# A nanobody against a JAB domain-containing protein from Bacilli

Target sequence: MNIEIKSEVIYVLKNLYKDSLPKETGGILFGYYSDDLTLAYITDIYYNIEDSKKAYRSFIRGKKGFKQYSKKMWREKKYYLGEWHTHPNSLPYMSIQDKNQMFEIQKSKKMKCPEPILLIIGEKDGYILLSTQIFLDSNIISKQKFI

Starting nanobody: QVQLVESGGGLVQAGDSLRLSCAASGRTSSISLMGWFRQALGKEREFVAVIWGGIGSTYYTDSVKGRFTISRDNAKNTVYLQMNSLKPEDTAVYYCARRDLRGLGLLSDPDGYQYWGQGTQVTVSS

The two are predicted to dock like this:
């Protein structure tokens, strides 16, 4: 499965990364899959959730407003696809904590997202680097792109 | 309360330039975005451009890229839209809008903006 990200989403992520420095920030990914399930389209994000906890090396995503925003997305035939967060001044490598969080989401019958995506924004040599991880059964497919 | 006042609209010919201004008054948050939307007769309000507060980075809808430039003067609390190479399809009421960066989706979604100006008419004749 490949991932495509709407250019406006990339713009917002870059600015949220810069604006939150030196603290982590994050949120939720929304979009849809191609009919043959070979492609995931990330078309929308939810961010700056009021009850989130931001720190220099951690981010705990809040839940405030999520149900209302999810209903709006659902009316547009857009669904929960996964999570995103930033690694300030660091490579966008997935931590063990990140990995365990995504496995819990994958198992959740409530989330109904068996192939969740983790998107991390970080840096390499002063350039913003974006990584994506797709969780497929017990496998993780990772890709990186400078943005 | 925040008030936004647009100015600089008018009737021009295709190929002309026009500069819109949006003066903001009242209490503002430290992190916010200012942008421009437009609404042509019989159509829905559409996103034109936005400038990210603090960082100053800009984002444009595809149909205006290379022709329009959004800018900001923080001392005057004013945002500008320089519109070059105007076309008849640019004819619309142009609205200035402001949003706080809180729990919201895309910047092109008008539902995410809390404050709106009254609008200024731009008419481009062929």
């Amino acid at each position: 499965m490949n991932i495509e990200i709407k250019s406006e989403v990339i713009y917002v992520l870059k600015n949220l990364y810069k604006d939150s420095l030196p603290k982590e920030t994050g949120g939720i990914l929304f979009g849809y899959y191609s009919d043959d399930l070979t492609l995931a389209y990330i078309t929308d994000i939810y961010y700056n959730i009021e009850d989130s906890k931001k720190a220099y090396r951690s981010f705990i995503r809040g839940k405030k407003g999520f149900k209302q925003y999810s209903k709006k997305m659902w009316r547009e035939k857009k669904y929960y696809l996964g999570e995103w967060h930033t690694h300030p001044n660091s490579l966008p490598y997935m931590s063990i904590q990140d990995k365990n969080q995504m496995f819990e989401i994958q198992k959740s019958k409530k989330m109904k997202c068996p192939e969740p995506i983790l998107l991390i924004i970080g840096e390499k040599d002063g350039y913003i680097l974006l990584s994506t991880q797709i969780f497929l059964d017990s496998n993780i497919i990772s890709k990186q792109k400078f943005i | 309360q925040v008030q936004l006042v647009e100015s600089g609209g008018g009737l021009v010919q295709a190929g002309d330039s026009l500069r819109l201004s949006c003066a903001a008054s009242g209490r503002t948050s430290s992190i916010s975005l200012m942008g421009w939307f437009r609404q042509a007769l019989g159509k829905e309000r559409e996103f034109v451009a936005v400038i990210w507060g603090g960082i100053g980075s800009t984002y444009y809808t595809d149909s205006v890229k290379g022709r329009f430039t959004i800018s900001r003067d923080n001392a005057k609390n004013t945002v500008y839209l320089q519109m070059n190479s105007l076309k008849p399809e640019d004819t619309a009421v142009y609205y200035c809008a402001r949003r706080d960066l809180r729990g919201l989706g895309l910047l092109s979604d008008p539902d995410g903006y809390q404050y709106w100006g009254q609008g200024t008419q731009v008419t481009v004749s062929s």

The site includes a target helix running through Ser7, Glu8, Tyr11, Asn15 and Asp19, and a strand from Thr43 to Tyr47. The nanobody's CDR2 lies against the helix, while CDR3 reaches both helix and strand. Numbering is sequential along each chain, with no antibody scheme applied.

Every structure and outcome here is computed, and none has been measured. Each variant makes replacements in the nanobody and is compared with the parent, the best design so far.

## CDR3 at the helix and strand

Q: Ser108 hydrogen-bonds to the target's Glu8 through both backbone and side chain. What does S108Y do?

A: The variant ranks far lower. Tyr108 packs against Glu8 and hydrogen-bonds to target Lys6, but both original bonds are gone. The ring is probably too bulky to hold Glu8 as serine does.

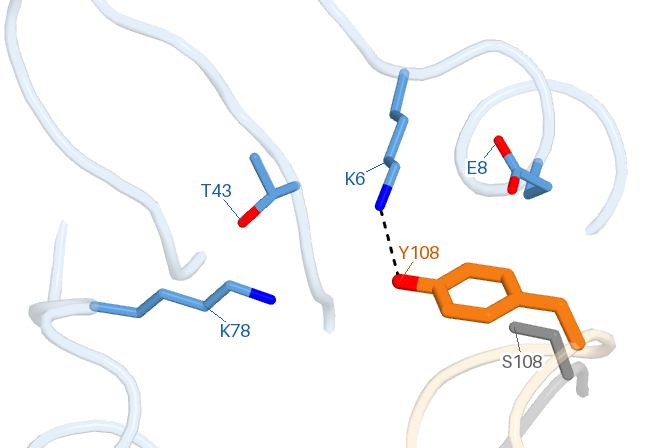
S108Y near target Lys6, Glu8, Thr43 and Lys78, with the old side chain gray, the new one orange and target residues blue. In every panel, a dashed line is a polar contact in that particular model; only those that persist from model to model count as bonds in the text.

Q: Ser57 in CDR2 hydrogen-bonds to target Tyr11 and Asn15, and Ser108 holds Glu8. How does S57A with S108R fare?

A: The pair is predicted to be severely damaging, and no reliable pose emerges. Both hydroxyls are removed at once, so either loss could be responsible.

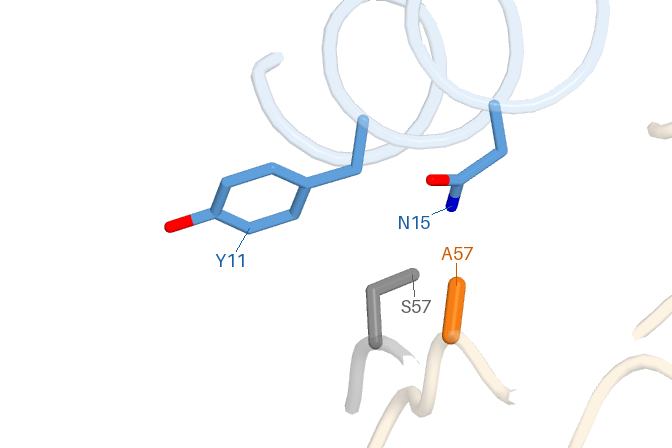
S57A with target Tyr11 and Asn15.

Q: Ile31 in CDR1 grazes target Asp19, and the backbone of Gly105 hydrogen-bonds to target Tyr47. What follows from I31R with G105L?

A: The modelled interface improves, and this variant becomes the parent. Leu105 packs against target Val12, Leu16 and Tyr47 and forms a backbone-to-backbone bond with Ile45. Its neighbour Leu104 gains target Phe30, Tyr69 and Lys72, while Arg31 only brushes Asp19. Better seating of CDR3 may outweigh the hydrogen bonds lost at binder Arg99 and Leu101, though neither replacement is tested alone.

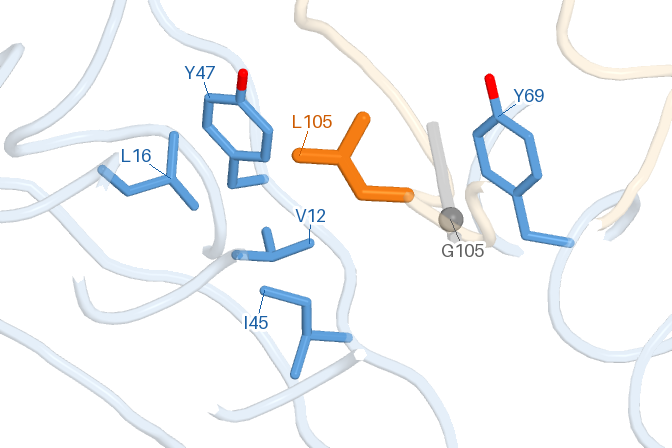
G105L among target Val12, Leu16, Ile45, Tyr47 and Tyr69.

## Around target Tyr11 and Val12

Q: Ser57 bonds to target Tyr11 and Asn15. Tyr59 hydrogen-bonds to target Ser7 and the Glu8 backbone, and packs against both residues and Tyr11. What about S57H with Y59K?

A: This variant ranks far below the parent, with no dependable pose. Histidine may crowd the helix, and lysine lacks tyrosine's flat packing surface, but their effects cannot be separated.

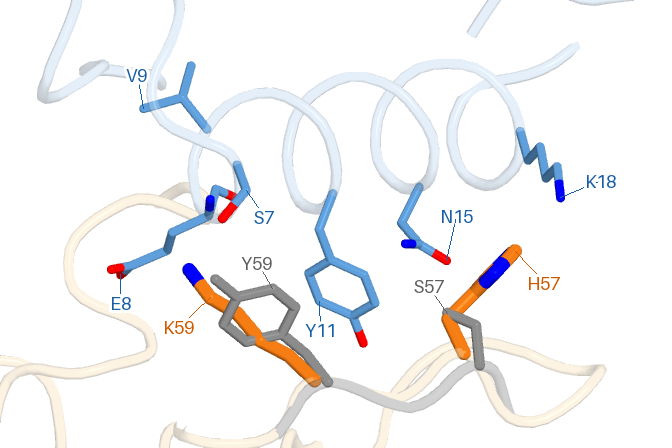
Y59K and S57H laid onto the parent's pose, near target Ser7, Glu8, Tyr11 and Asn15.

Q: Tyr59 covers target Ser7, Glu8 and Tyr11, whereas Leu106 only skims Lys6, Glu8, Thr43 and Asp44. How does Y59R with L106I compare?

A: It is predicted to bind more weakly. Arg59 keeps the Ser7 hydrogen bond and some packing but misses the Glu8 backbone, and Ile106 makes only glancing contacts. Binder Ser108 also loses its backbone bond to Glu8. A looser hold on that glutamate is a plausible cause.

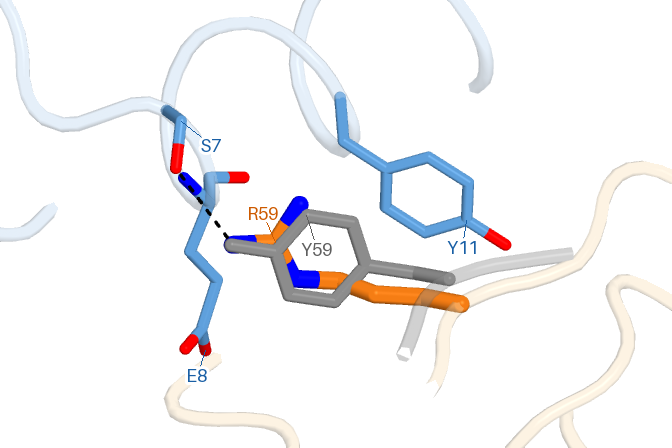
Y59R with target Ser7, Glu8 and Tyr11.

Q: Leu105 packs against target Val12, Leu16 and Tyr47 and pairs with the Ile45 backbone. What is the effect of L105S?

A: The replacement is predicted to be tolerated, and the parent keeps leucine. Ser105 still touches Val12, retains the backbone pairing and adds another hydrogen bond to the Ile45 backbone. That pairing may matter more than bulk, or the new bond may offset the lost packing.

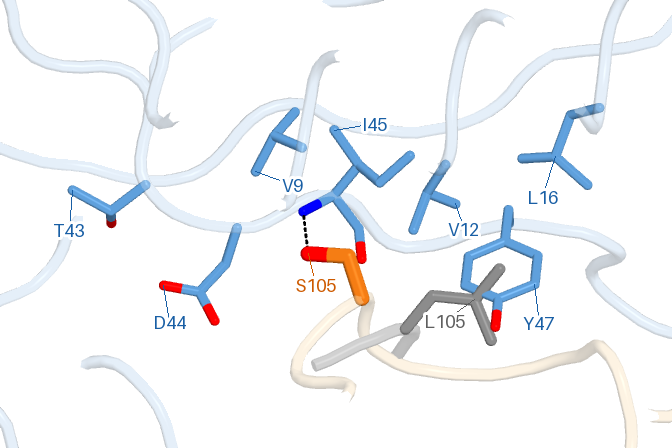
L105S near target Val12, Leu16, Ile45 and Tyr47.

Q: Tyr59 uses both ring and hydroxyl against target Ser7, Glu8 and Tyr11. What happens with Y59N alone?

A: The modelled interface deteriorates. Asn59 packs only against Tyr11 and loses both hydrogen bonds. Although polar, it seems too short to span this stretch of helix.

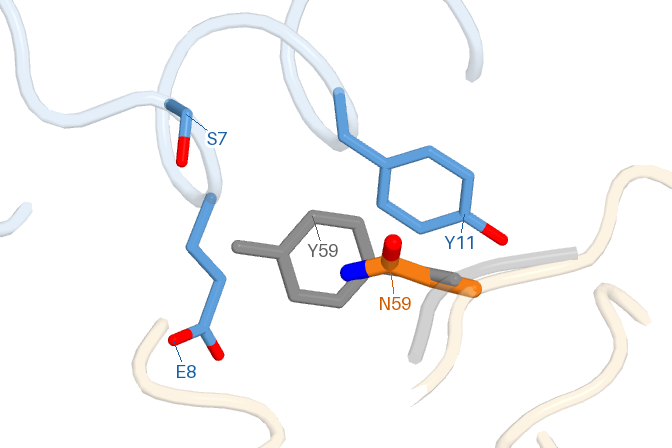
Y59N with target Ser7, Glu8 and Tyr11.

Q: Ser57 bonds to target Tyr11 and Asn15, and Thr58 has just a slight contact with Tyr11. Where does S57N with T58N rank?

A: It ranks about level with the parent, which is retained. Asn57 preserves the backbone bond to Tyr11 and a bond to Asn15, while Asn58 stays peripheral. A compact polar side chain can apparently stand in for serine.

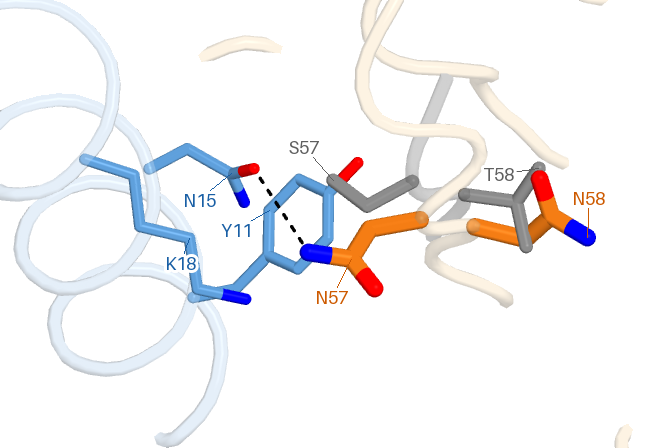
S57N and T58N near target Tyr11, Asn15 and Lys18.

Q: Further along the helix, Ile55 rests against target Asn15, Lys18 and Asp19. What does I55L change?

A: The variant is predicted to bind more tightly and becomes the parent. Leu55 touches the same residues, and binder Trp52 gains a backbone hydrogen bond to target Tyr11. Moving the side-chain branch away from the backbone may let CDR2 settle more comfortably.

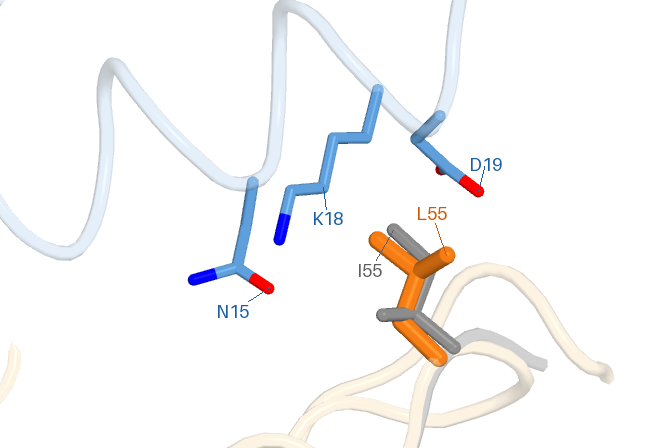
I55L with target Asn15, Lys18 and Asp19.

## The glycines at 103 and 53

Q: Gly103 in CDR3 makes a backbone-to-backbone hydrogen bond with target Tyr47. How does G103T fare?

A: It is predicted to be damaging. Thr103 hardly reaches Tyr47, and the backbone bond disappears, as does a salt bridge from binder Arg102 to target Glu50. The loop may need glycine's flexibility to meet the strand.

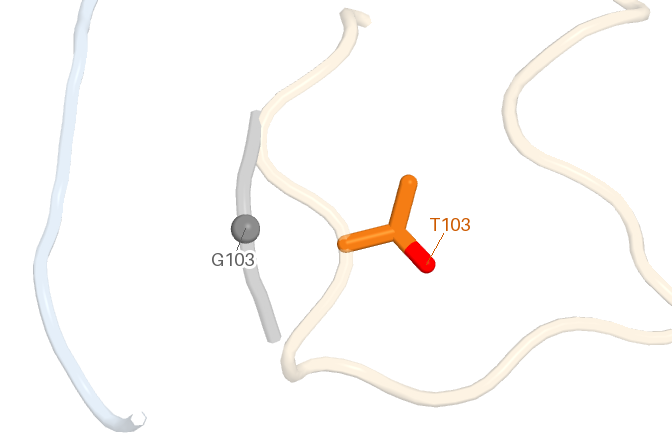
G103T, with the parent laid onto the variant's pose.

Q: Val50 packs against target Tyr11, and Gly103 bonds to Tyr47. What comes of V50M with G103M?

A: The variant ranks lower. Met50 has little contact with Tyr11. Met103 finds target Tyr46 and Gly65, but the Tyr47 backbone bond and the Glu50 salt bridge are again lost. This fits a preference for glycine, although Met50 may contribute.

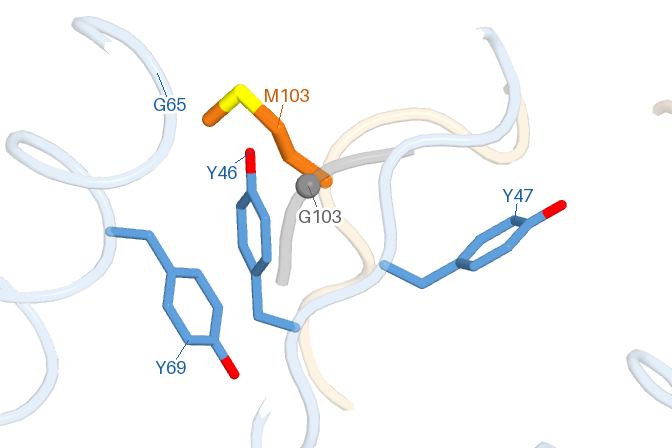
G103M near target Tyr46, Tyr47, Gly65 and Tyr69.

Q: Gly53 in CDR2 has no lasting contact with the target. What does G53T do?

A: The predicted effect is neutral, and the parent stands. Thr53 also stays clear of the target, which probably explains the tolerance despite some lost contacts at binder Val50 and Trp52.

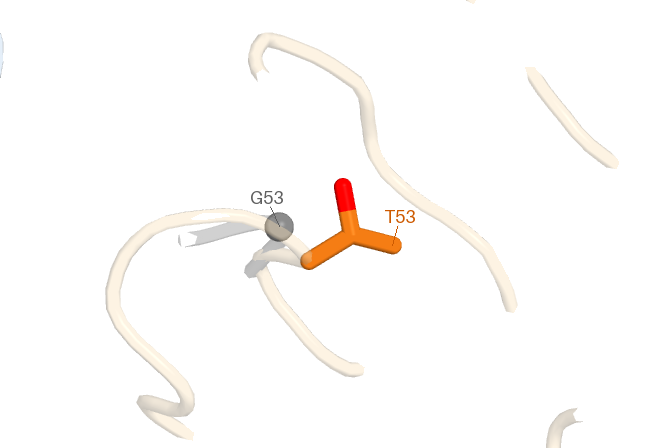
G53T, with no target residue close enough to draw.

## Packing in CDR2 and CDR3

Q: Trp52 packs against target Tyr11, Val12, Asn15 and Leu16, with a backbone bond to Tyr11. Leu104 contacts target Phe30, Tyr46, Tyr69, Lys72 and Met73. What about W52T with L104Y?

A: The modelled interface deteriorates sharply. The pose shifts, Thr52 scarcely meets Tyr11, and Tyr104 keeps only Tyr46 and Tyr69. Binder Val50 and Leu55 lose helix contacts too, suggesting that the large tryptophan ring supports CDR2, though Tyr104 may share the blame.

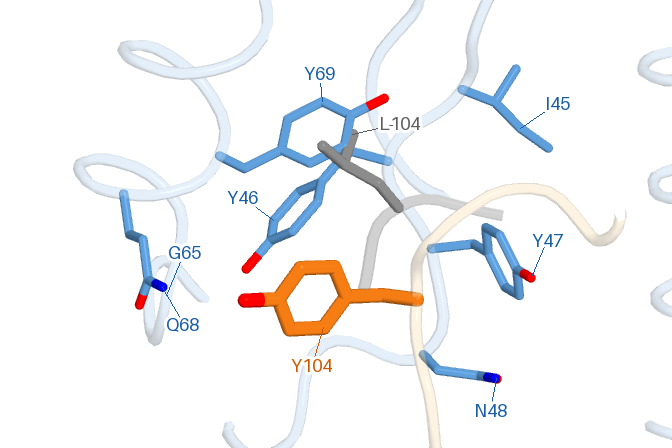
L104Y near target Tyr46, Tyr47, Gln68 and Tyr69.

Q: Leu104 sits in that same patch around target Tyr46 and Tyr69. Leu107 packs against target Glu8, Tyr11 and Val12, with a backbone bond to Glu8. How does L104H with L107V compare?

A: The pair is predicted to be advantageous and is carried forward as the parent. His104 packs against Tyr46, Tyr47 and Tyr69, while Val107 keeps its Glu8 and Tyr11 contacts but releases Val12. A compact ring may suit the tyrosines. Several contacts are lost, however, so the gain is not fully explained and cannot be assigned to either replacement.

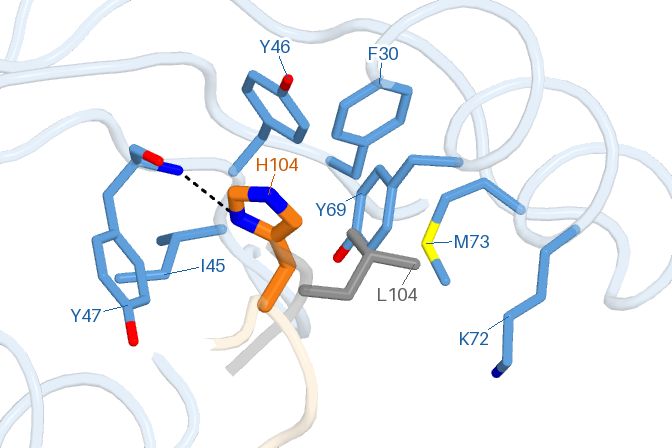
L104H near target Phe30, Tyr46, Tyr47, Tyr69, Lys72 and Met73.

Q: Neither Ser29 in CDR1 nor Gly53 touches the target consistently. What follows from S29G with G53T?

A: The ranking is essentially unchanged, and neither replacement is kept. Both positions remain off the interface, probably leaving their side chains little influence.

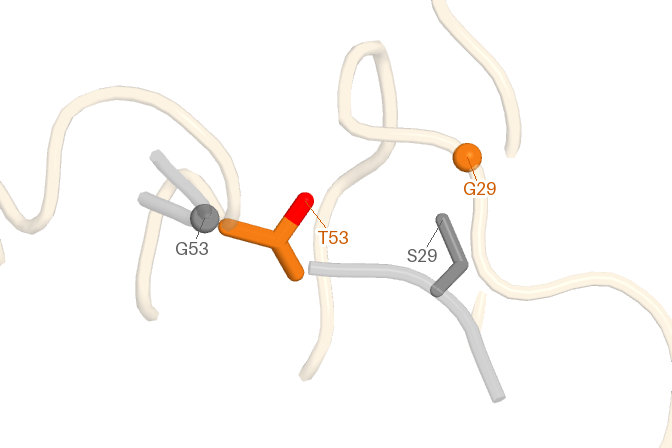
S29G and G53T, with no target residue close enough to draw.

Q: Leu106 now packs against target Glu8, Val9 and Asp44. What is the effect of L106T?

A: It is predicted to be tolerated, without displacing the parent. Thr106 only grazes Glu8 and Asp44, while binder Gly103 and His104 gain hydrogen bonds to target Tyr47 and Asp44, respectively. These may compensate for the reduced packing.

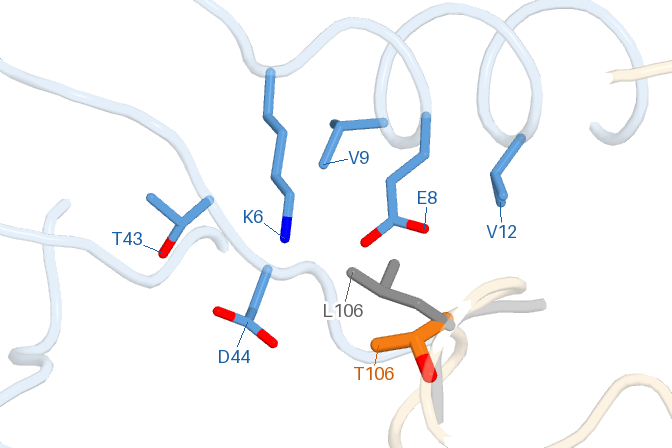
L106T near target Glu8, Val9, Thr43 and Asp44.

Q: Trp52 lies against target Tyr11, Asn15 and Leu16, and Leu106 against Glu8, Val9 and Asp44. Where does W52A with L106E rank?

A: It falls far below the parent, and the model cannot place it with confidence. Alanine removes the broad ring, and glutamate would bring negative charge near two acidic target residues. Either could be responsible.

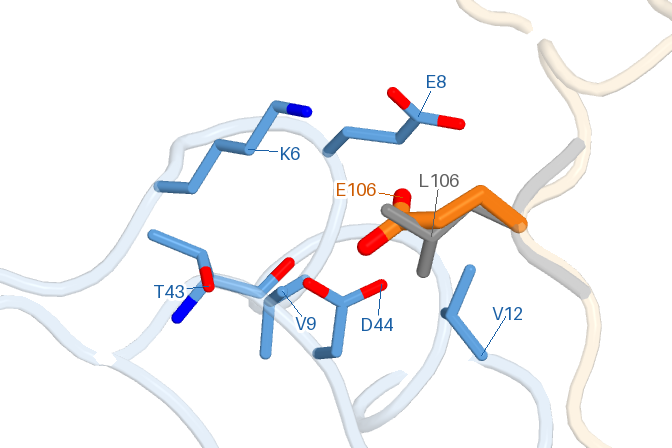
L106E laid onto the parent's pose, near target Lys6, Glu8, Val9 and Asp44.

Q: Gly112 in CDR3 makes no persistent target contact. What does G112A do?

A: The modelled interface is about as good as before, and the parent stays. Binder Arg99 gains a hydrogen bond to target Tyr47, but Ala112 remains out of contact, so its methyl group probably matters little.

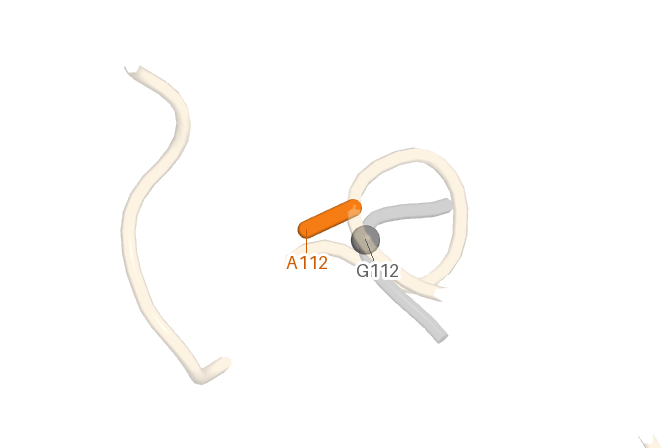
G112A, with no target residue close enough to draw.

## What this target wants

The best design carries I31R, I55L, L104H, G105L and L107V. It ranks far higher than the starting nanobody, and its predicted interface is confident.

Final nanobody: QVQLVESGGGLVQAGDSLRLSCAASGRTSSRSLMGWFRQALGKEREFVAVIWGGLGSTYYTDSVKGRFTISRDNAKNTVYLQMNSLKPEDTAVYYCARRDLRGHLLVSDPDGYQYWGQGTQVTVSS

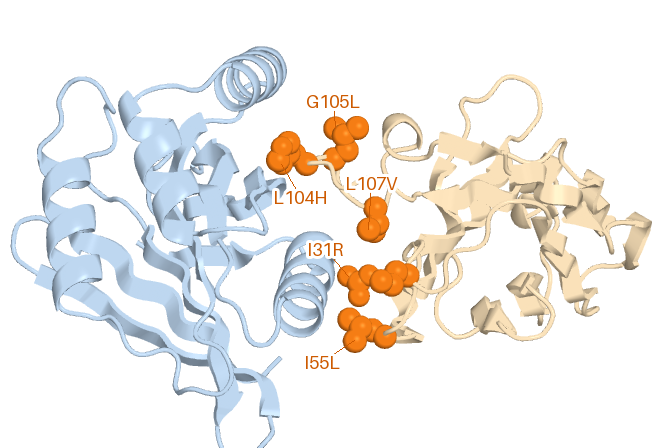
The final complex, with the target pale blue, the nanobody pale orange and side chains that differ from the start as orange spheres.

Along the target helix, the predictions favor large aromatics at binder positions 52 and 59: tryptophan against Tyr11, Asn15 and Leu16, and tyrosine reaching Ser7 and Glu8. They favor a compact hydrogen-bonding residue at 57, leucine over isoleucine at 55, and serine at 108 to hold Glu8. Binder Arg31 forms a salt bridge with target Asp19 in the final model.

At the strand, they favor glycine at binder position 103 for backbone bonding to target Tyr47. Histidine at 104, among the target's tyrosines, is favored together with valine at 107 against Glu8 and Tyr11. Position 105 accepts leucine or serine, and 106 accepts leucine or threonine.

The predictions argue against bulk at binder positions 103 and 108 and against giving up Tyr59. Shrinking Trp52, placing alanine or histidine at 57, or adding an acid at 106 also looks risky, though that evidence comes only from paired replacements.